# Shaping a minibinder against a Rieske protein

The target, a Rieske 2Fe-2S domain-containing protein from Rhodocyclales: MNTPLDLASLAVGDKPLIAYPFDPATRTVRDGSRLNRVLLIRLDPAGFDERTRARAAEGVLAYSAVCTHQGCDVTEYNPTENVLFCFCHFSKFQPAHGGEVVGGPAPRNLPLLPLRLEGGQLVVADTFTSRPGATL

The 68-residue starting binder: SRYRLRPSSGSDLDLFLEAVFRAARIALRRGEPYDYREIFRARLSPAERERYDRAMEEFLREEARRLR

Structure prediction before any mutation:
């Protein structure tokens, strides 16, 4: 049975969670393409820049989980450096700053998937801020 | 958009293995050195390492056949 994420189950400081878009009307998960793979992380929004905070919901951020370098998985968060990173070539992205690349070979920022709350539930508010996937 | 987000149904170990094998496949297809074995393995419990080693051996065997 496919169930959407319960916001209460994701605490500030938890390790990142991998998710896929879910259409509750048809009860279908859009997991047929890796480019829909999403990383969720909950952080203190006081540390977000303004644009990132505007696209977060209760401190929850969603990013493409596909590294912009060669399309490996982004699954890891280092709380000392405050970066998401991909362990293929250790590209590093700042989740509090719109996924900005701050290390490694990735040539562009990690795309952000805007979120909002609707009736206390986490919903996707818009398409990714840029095209997910490897850079050609 | 009216989409929600559903957590992946795979276990943490399954998602980790998927990411590791994708990285290995990319390296093999590009002819790049792939030396992540110890880094990834070090994050696993002893029981998980046994599963990891078996899965990696099978993966490498299958990739060698596909590249032939």
């Amino acid at each position: 049975m496919n169930t959407p994420l319960d916001l209460a189950s994701l605490a500030v400081g938890d390790k990142p969670l991998i998710a896929y878009p879910f259409d509750p009307a048809t009860r279908t998960v859009r997991d047929g393409s890796r480019l829909n793979r999403v990383l969720l992380i909950r952080l203190d929004p006081a540390g977000f820049d303004e644009r990132t905070r505007a696209r977060a919901a209760e401190g929850v951020l969603a990013y493409s989980a596909v590294c912009t370098h060669q399309g490996c998985d982004v699954t890891e968060y280092n709380p000392t450096e405050n970066v998401l990173f991909c362990f293929c070539h250790f590209s590093k992205f700042q989740p509090a700053h719109g996924g900005e690349v701050v290390g490694g070979p990735a040539p562009r920022n990690l795309p952000l998937l805007p979120l909002r709350l609707e009736g206390g539930q986490l919903v996707v508010a818009d398409t990714f801020t840029s095209r997910p996937g490897a850079t050609l | 958009s009216r989409y929600r987000l559903r957590p992946s149904s795979g276990s943490d170990l399954d998602l980790f293995l998927e990411a590791v094998f994708r990285a290995a496949r990319i390296a093999l297809r590009r002819g790049e050195p792939y030396d992540y074995r110890e880094i990834f393995r070090a994050r696993l419990s002893p029981a998980e390492r046994e599963r990891y080693d078996r899965a990696m051996e099978e993966f490498l065997r299958e990739e060698a056949r596909r590249l032939r």

The site had two parts. The binder's N-terminal strand and flanking loops made backbone hydrogen bonds with target Leu5, Ile18, Tyr20, Phe22 and Val124. Its first helix and a later loop covered target Phe87 and a charged rim including Arg37, Asp73 and Glu76.

All structures and outcomes here were model predictions, untested by experiment. Each mutant was compared with its parent, the best design at that point.

## The strand and helix

Against the starting binder, p.Ser8Asp with p.Val20Gly likely won on predicted binding. Binder Asp8 kept serine's backbone bond to target Ile18. Binder Gly20 gave up valine's contact with target Phe87, which binder Ile39 now reached. Removing bulk may have let the helix settle differently, although neither substitution was isolated. This became the parent.

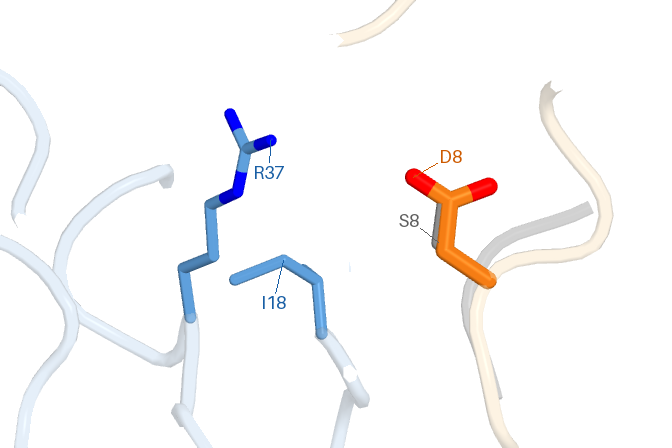
p.Ser8Asp near target Ile18 and Arg37, with the old side chain gray, the new orange and target residues blue. Dashes in these pictures mark polar contacts in a single prediction; only those that persist from model to model count as bonds in the text.

For p.Ser1Gln with p.Arg22Asp, the model expected binding to fall. Binder Gln1 lost serine's hydrogen bond to target Val124. Charge reversal at binder position 22 traded a salt bridge with target Asp73 for one with Arg34, so relieving like-charge repulsion was apparently insufficient.

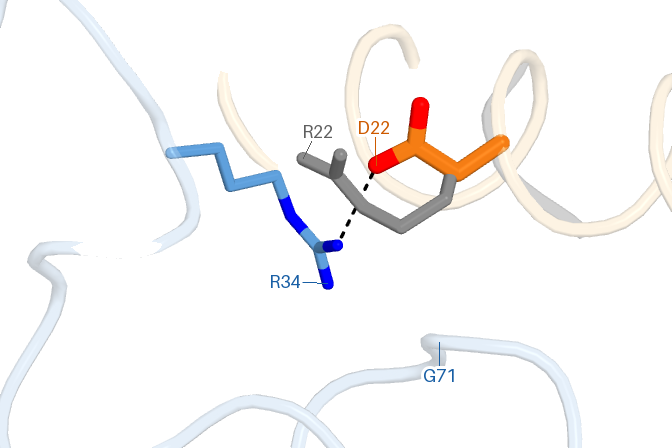
p.Arg22Asp near target Arg34 and Gly71, with the parent overlaid on the new pose.

Together, p.Tyr3Leu, p.Arg6Glu, p.Glu32Ala and p.Ile39Arg were predicted to hurt binding severely. In the parent, these positions had contacted target Pro21, Asn2, His89 and Phe87, respectively. The mutant could not be placed reliably, leaving the cause unresolved.

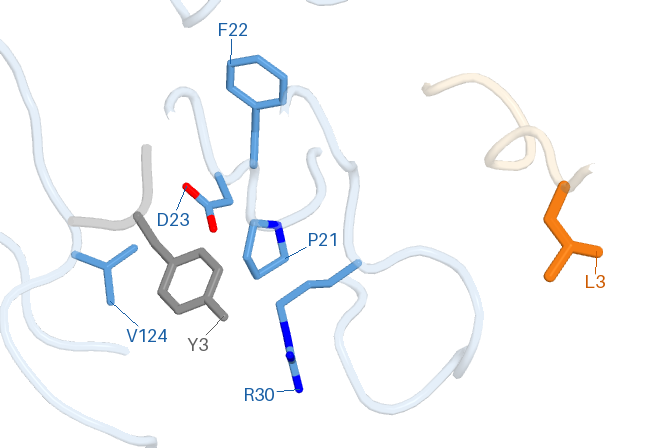
p.Tyr3Leu overlaid on the parent's pose, near target Pro21, Arg30 and Val124.

Engineered into the parent, p.Tyr3Gly, p.Ile26Met and p.Arg30Leu greatly loosened modelled binding. Glycine removed a ring that had rested against target Pro21 and Phe22, and leucine could not reproduce arginine's hydrogen bond to target Gln70. Either might have mattered, but no dependable complex emerged.

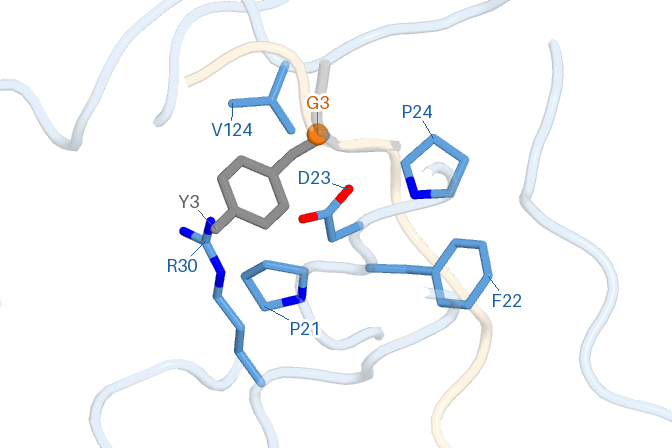
p.Tyr3Gly near target Pro21, Phe22 and Arg30.

On this prediction, p.Arg6Val alone made binding weaker. Valine kept the backbone bond to target Tyr20 and added packing against Pro4, but lost arginine's hydrogen bond to target Asn2. Binder Asp12 also lost its salt bridge to target Lys15, so the cost may have extended beyond the strand.

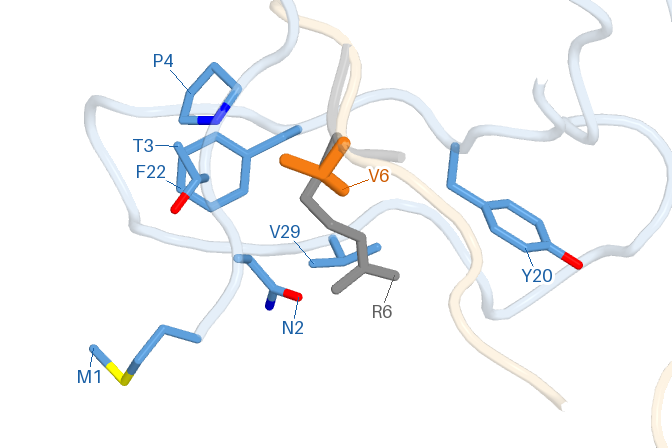
p.Arg6Val near target Asn2, Pro4 and Tyr20.

For the p.Tyr3Phe, p.Asp12Pro and p.Ile39Tyr mutant, predicted binding probably deteriorated. The binder sat differently: its Phe3 paired with target Leu5 instead of Val124, and its Tyr39 met target Glu76 and Phe85 instead of Phe87. Proline removed the salt bridge to target Lys15. The rearrangement obscured individual effects.

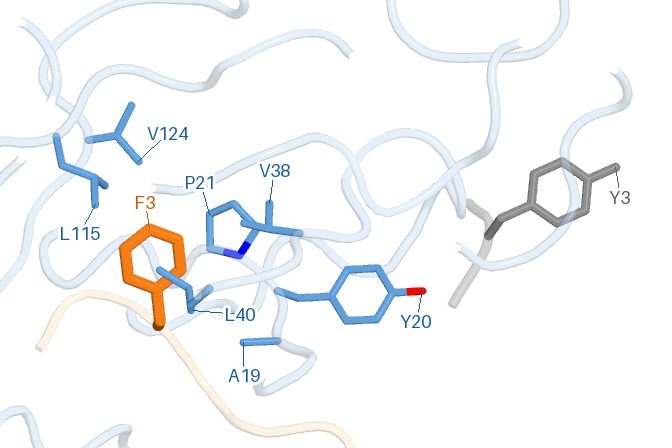
p.Tyr3Phe near target Ala19, Pro21 and Val38, with the parent overlaid on the new pose.

## The Glu76 rim and the binder's N-terminus

Against the parent, p.Phe16Thr with p.Arg43Lys likely lost heavily on computed binding. Both original residues had touched target Glu76, arginine through a salt bridge. Although lysine retained the charge, no reliable arrangement was found; the ring or arginine's shape may have mattered.

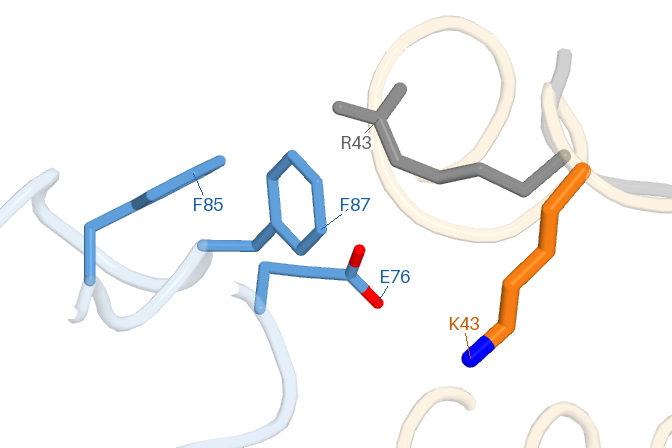
p.Arg43Lys overlaid on the parent's pose, near target Glu76, Phe85 and Phe87.

For p.Ser1Trp with p.Arg30Asn, the model expected binding to hold. Tryptophan lost serine's hydrogen bond and only grazed target Val124, while asparagine, like arginine, hydrogen-bonded to target Gln70. Both positions seemed tolerant, but the parent was retained.

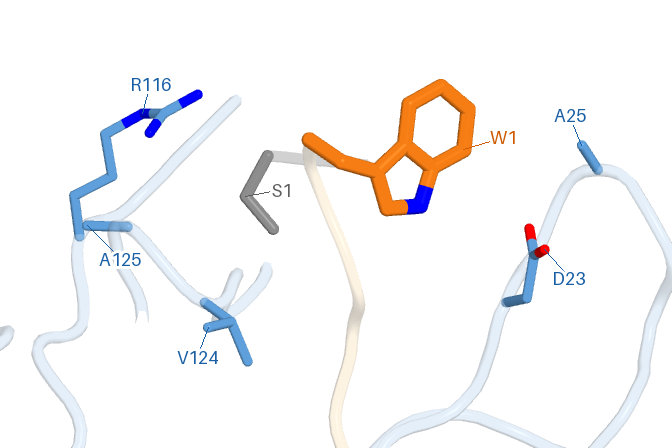
p.Ser1Trp near target Asp23, Arg116 and Val124.

The pair p.Ser1Met and p.Phe16Asn was predicted to hurt binding badly, and gave no trustworthy complex. Binder position 1 had just tolerated tryptophan, so the likelier cause was replacing binder Phe16, which had lain against target Glu76, with another small polar residue.

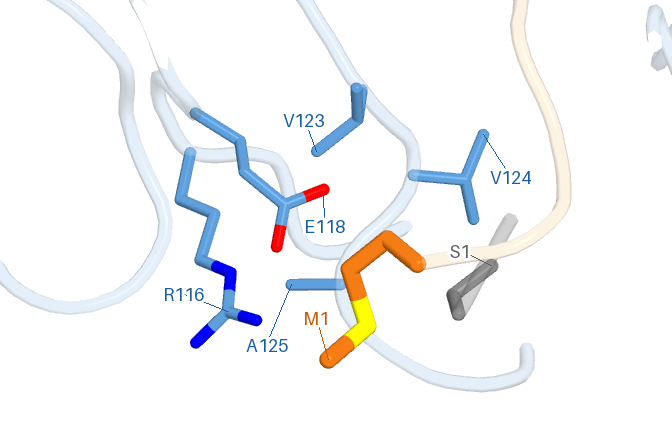
p.Ser1Met near target Glu118, Val123 and Val124.

## The strand beside target Tyr20

Introduced alone, p.Asp8Trp greatly tightened modelled binding. Tryptophan preserved the backbone bond and packing with target Ile18 and also reached Tyr20. Its broad ring plausibly covered this nonpolar surface better than aspartate. This mutant became the parent.

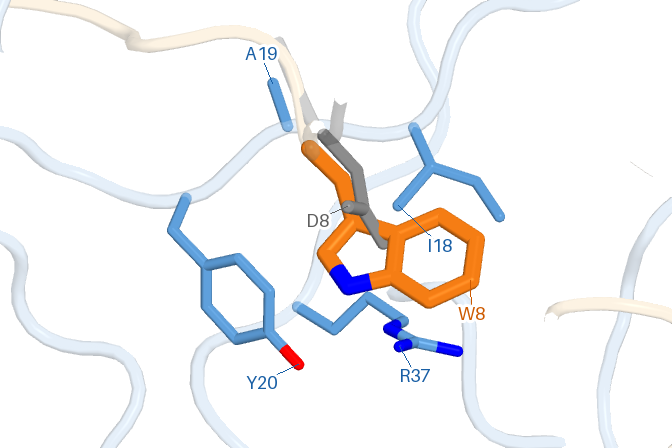
p.Asp8Trp near target Ile18, Tyr20 and Arg37.

As predicted, the combination p.Arg6Val, p.Phe40Gly and p.Arg68Gln made computed binding stronger. Valine again added contact with target Pro4, glycine relinquished target Phe87, and binder position 68 had no stable contact before or after. Valine had been unfavorable earlier, but this parent's Arg6 already lacked the hydrogen bond to target Asn2, perhaps making replacement cheaper. All three were carried forward, their contributions unresolved.

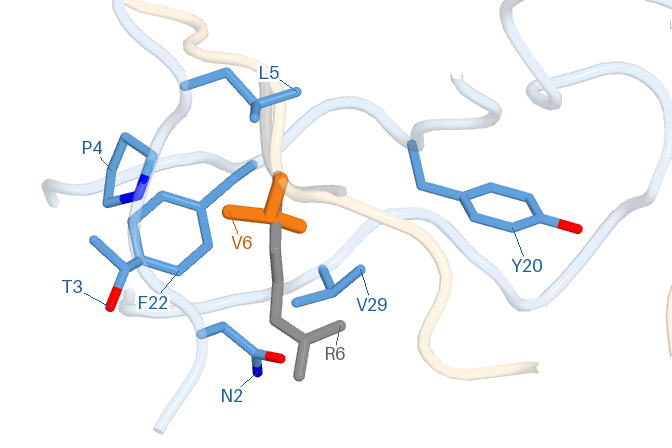
p.Arg6Val near target Pro4, Phe22 and Val29.

For the p.Trp8Asp, p.Gly10Arg and p.Gly20Val mutant, modelled binding probably deteriorated sharply. Aspartate lost the packing on target Tyr20, and arginine brought positive charge near target Arg37. Valine, like glycine, only brushed target Phe87, while binder Leu15 and Phe16 lost target Thr75 and Glu76, respectively.

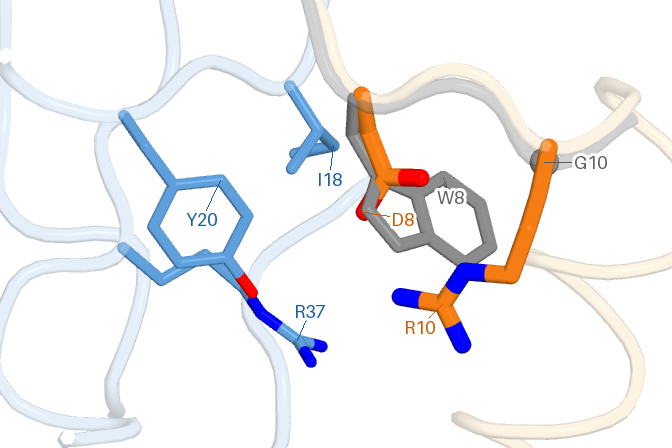
p.Trp8Asp and p.Gly10Arg near target Ile18, Tyr20 and Arg37.

Against the parent, p.Tyr3Asp, p.Asp12Gln, p.Leu15Arg and p.Arg30Asn likely lost on predicted binding. Binder Asp3 formed a salt bridge with target Arg30 but approached the like-charged target Asp23. Glutamine lost the bridge to target Lys15, and arginine lost leucine's packing on target Ile18 and Thr75. Asparagine's hydrogen bond to target Gln70 apparently could not compensate.

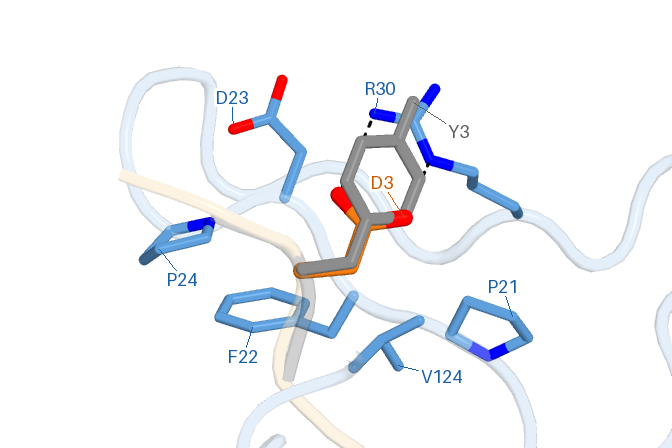
p.Tyr3Asp near target Asp23, Arg30 and Val124.

For p.Trp8Asp, p.Gly20Val and p.Arg30Ser, the model expected binding to fall steeply. Aspartate exchanged packing on target Tyr20 for a salt bridge with Arg37, and serine no longer reached target Gln70. Valine rested against target Phe87, but the helix again lost its contacts with target Thr75 and Glu76.

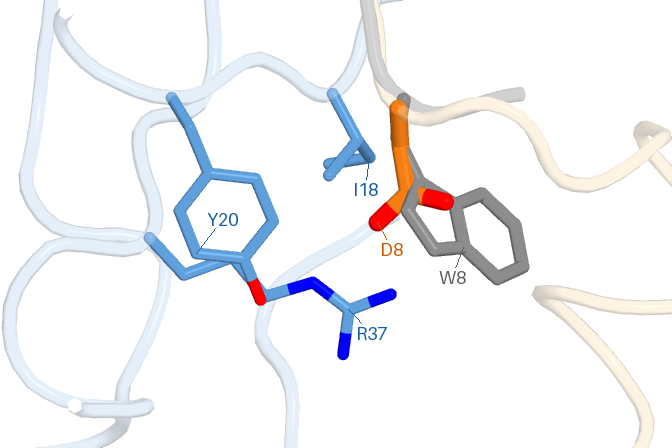
p.Trp8Asp near target Ile18, Tyr20 and Arg37.

## The helix over target Phe87

The single substitution p.Ala24Val was predicted to hurt binding. Neither side chain made stable target contact, yet binder Phe16, Ala19 and Ala23 all lost target Phe87. Bulkier, branched valine may have disturbed the helix's placement indirectly.

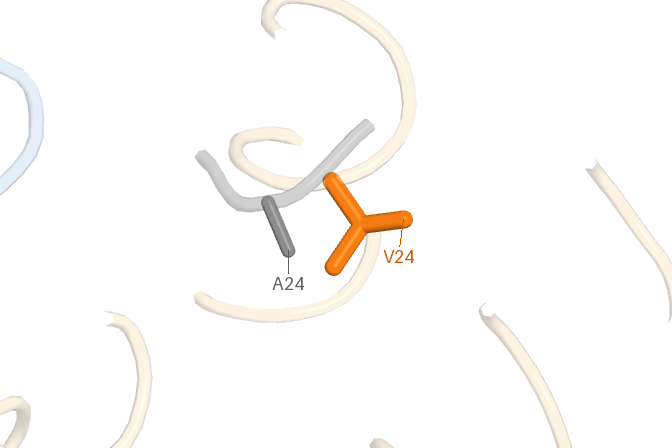
p.Ala24Val, with no target residue close enough to draw.

Built into the parent, p.Ile26Val with p.Asp35Gly greatly loosened computed binding. The shorter valine left target Cys88 and merely skimmed Gln70, while glycine lost a marginal contact with target Phe90. Binder Tyr34 also lost its hydrogen bond to target Phe87's backbone, possibly reflecting a more flexible loop.

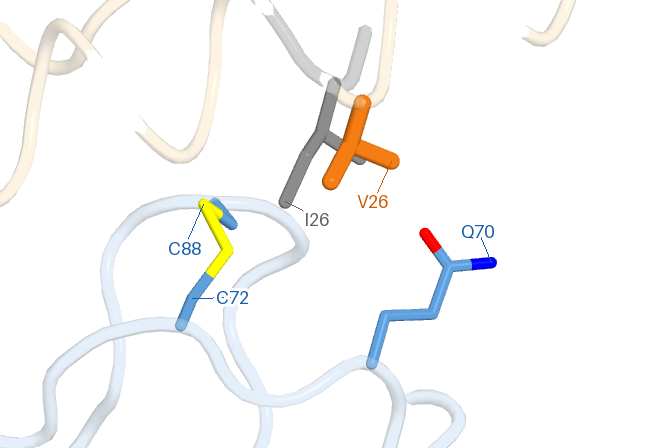
p.Ile26Val near target Gln70, Cys72 and Cys88.

On this prediction, p.Glu18Gly, p.Ala19Met and p.Ala23Asp made binding far weaker. Glycine removed a salt bridge to target Arg37, and neither alanine replacement retained contact with target Phe87. Bulk and charge probably suited this close, nonpolar fit poorly.

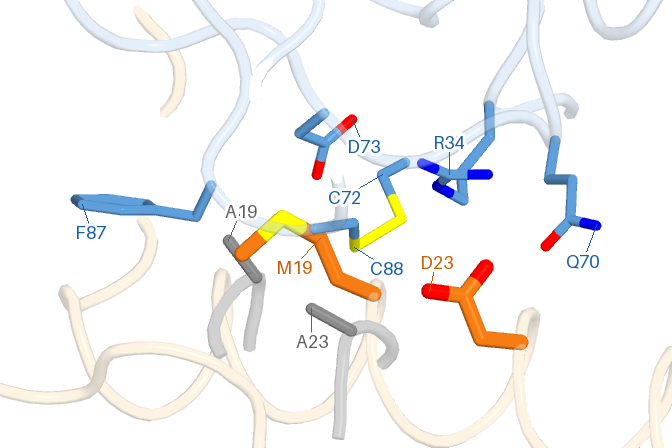
p.Ala19Met and p.Ala23Asp near target Asp73, Phe87 and Cys88.

## The two faces of the strand

For the p.Leu5Val, p.Leu15Ile and p.Arg22Trp mutant, predicted binding probably deteriorated greatly. Valine kept the backbone pairing but traded target Val38 and Val124 for target Leu5 and Leu122. Isoleucine shifted from target Thr75 to Asp73, while tryptophan met target Gly71 and forfeited arginine's salt bridge to Asp73. Both shape and charge may have contributed.

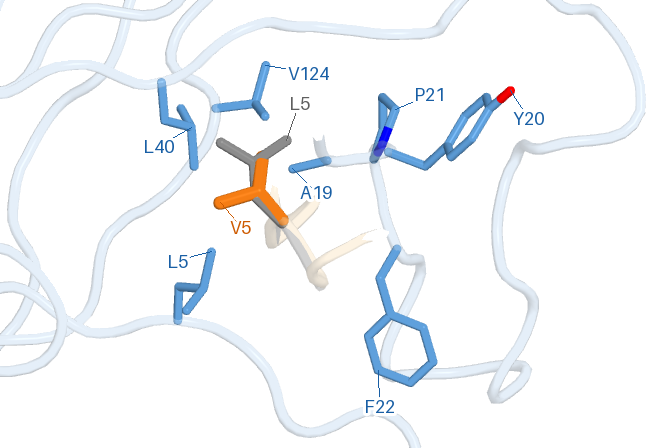
p.Leu5Val near target Leu5, Leu40 and Val124.

Against the parent, p.Val6Leu, p.Trp8Asp, p.Gly10Arg and p.Arg30Ser likely won on modelled binding, and all were kept. Leucine added target Thr3 to valine's contacts, and binder Pro7 gained a backbone hydrogen bond to target Asn2. Yet aspartate lost target Tyr20, arginine approached target Arg37, and serine lost target Gln70, so contacts explained the gain only partly. Those three substitutions had fared badly in mutants carrying p.Gly20Val, suggesting that binder Val20 had been the liability, though Leu6 may have compensated here.

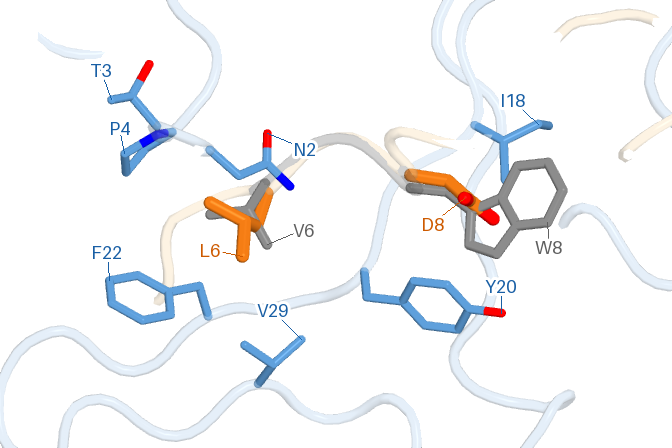
p.Val6Leu and p.Trp8Asp near target Asn2, Thr3, Ile18 and Tyr20.

## The whole interface

That last mutant was the best overall, with far stronger predicted binding than the start: SRYRLLPDSRSDLDLFLEAGFRAARIALRSGEPYDYREIGRARLSPAERERYDRAMEEFLREEARRLQ

It carried p.Arg6Leu, p.Ser8Asp, p.Gly10Arg, p.Val20Gly, p.Arg30Ser, p.Phe40Gly and p.Arg68Gln.

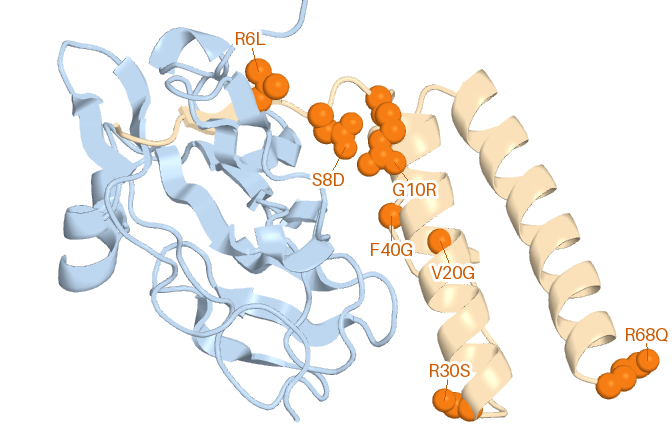
The final complex, with the target pale blue, the binder pale orange and side chains differing from the start as orange spheres.

The predictions favored a backbone-paired strand, with binder Tyr3 against target Pro21 and Phe22, binder Leu5 against target Val38 and Leu40, and binder Leu6 along the target's N-terminus. Tryptophan at binder position 8 gave the only isolated gain, although the best combination did without it.

Along the helix, they favored small binder residues at positions 19, 20, 23 and 24, flanked by hydrophobic Phe16 and Ile26, with the loop's Ile39 also covering target Phe87. Binder Asp12, Glu18, Arg22 and Arg43 complemented target Lys15, Arg37, Asp73 and Glu76, respectively.

Most of these preferences were inferred from combined substitutions. Within that limit, the predictions argued against removing the aromatic rings at binder positions 3 and 16, crowding the helix near target Phe87, or breaking the surrounding salt bridges.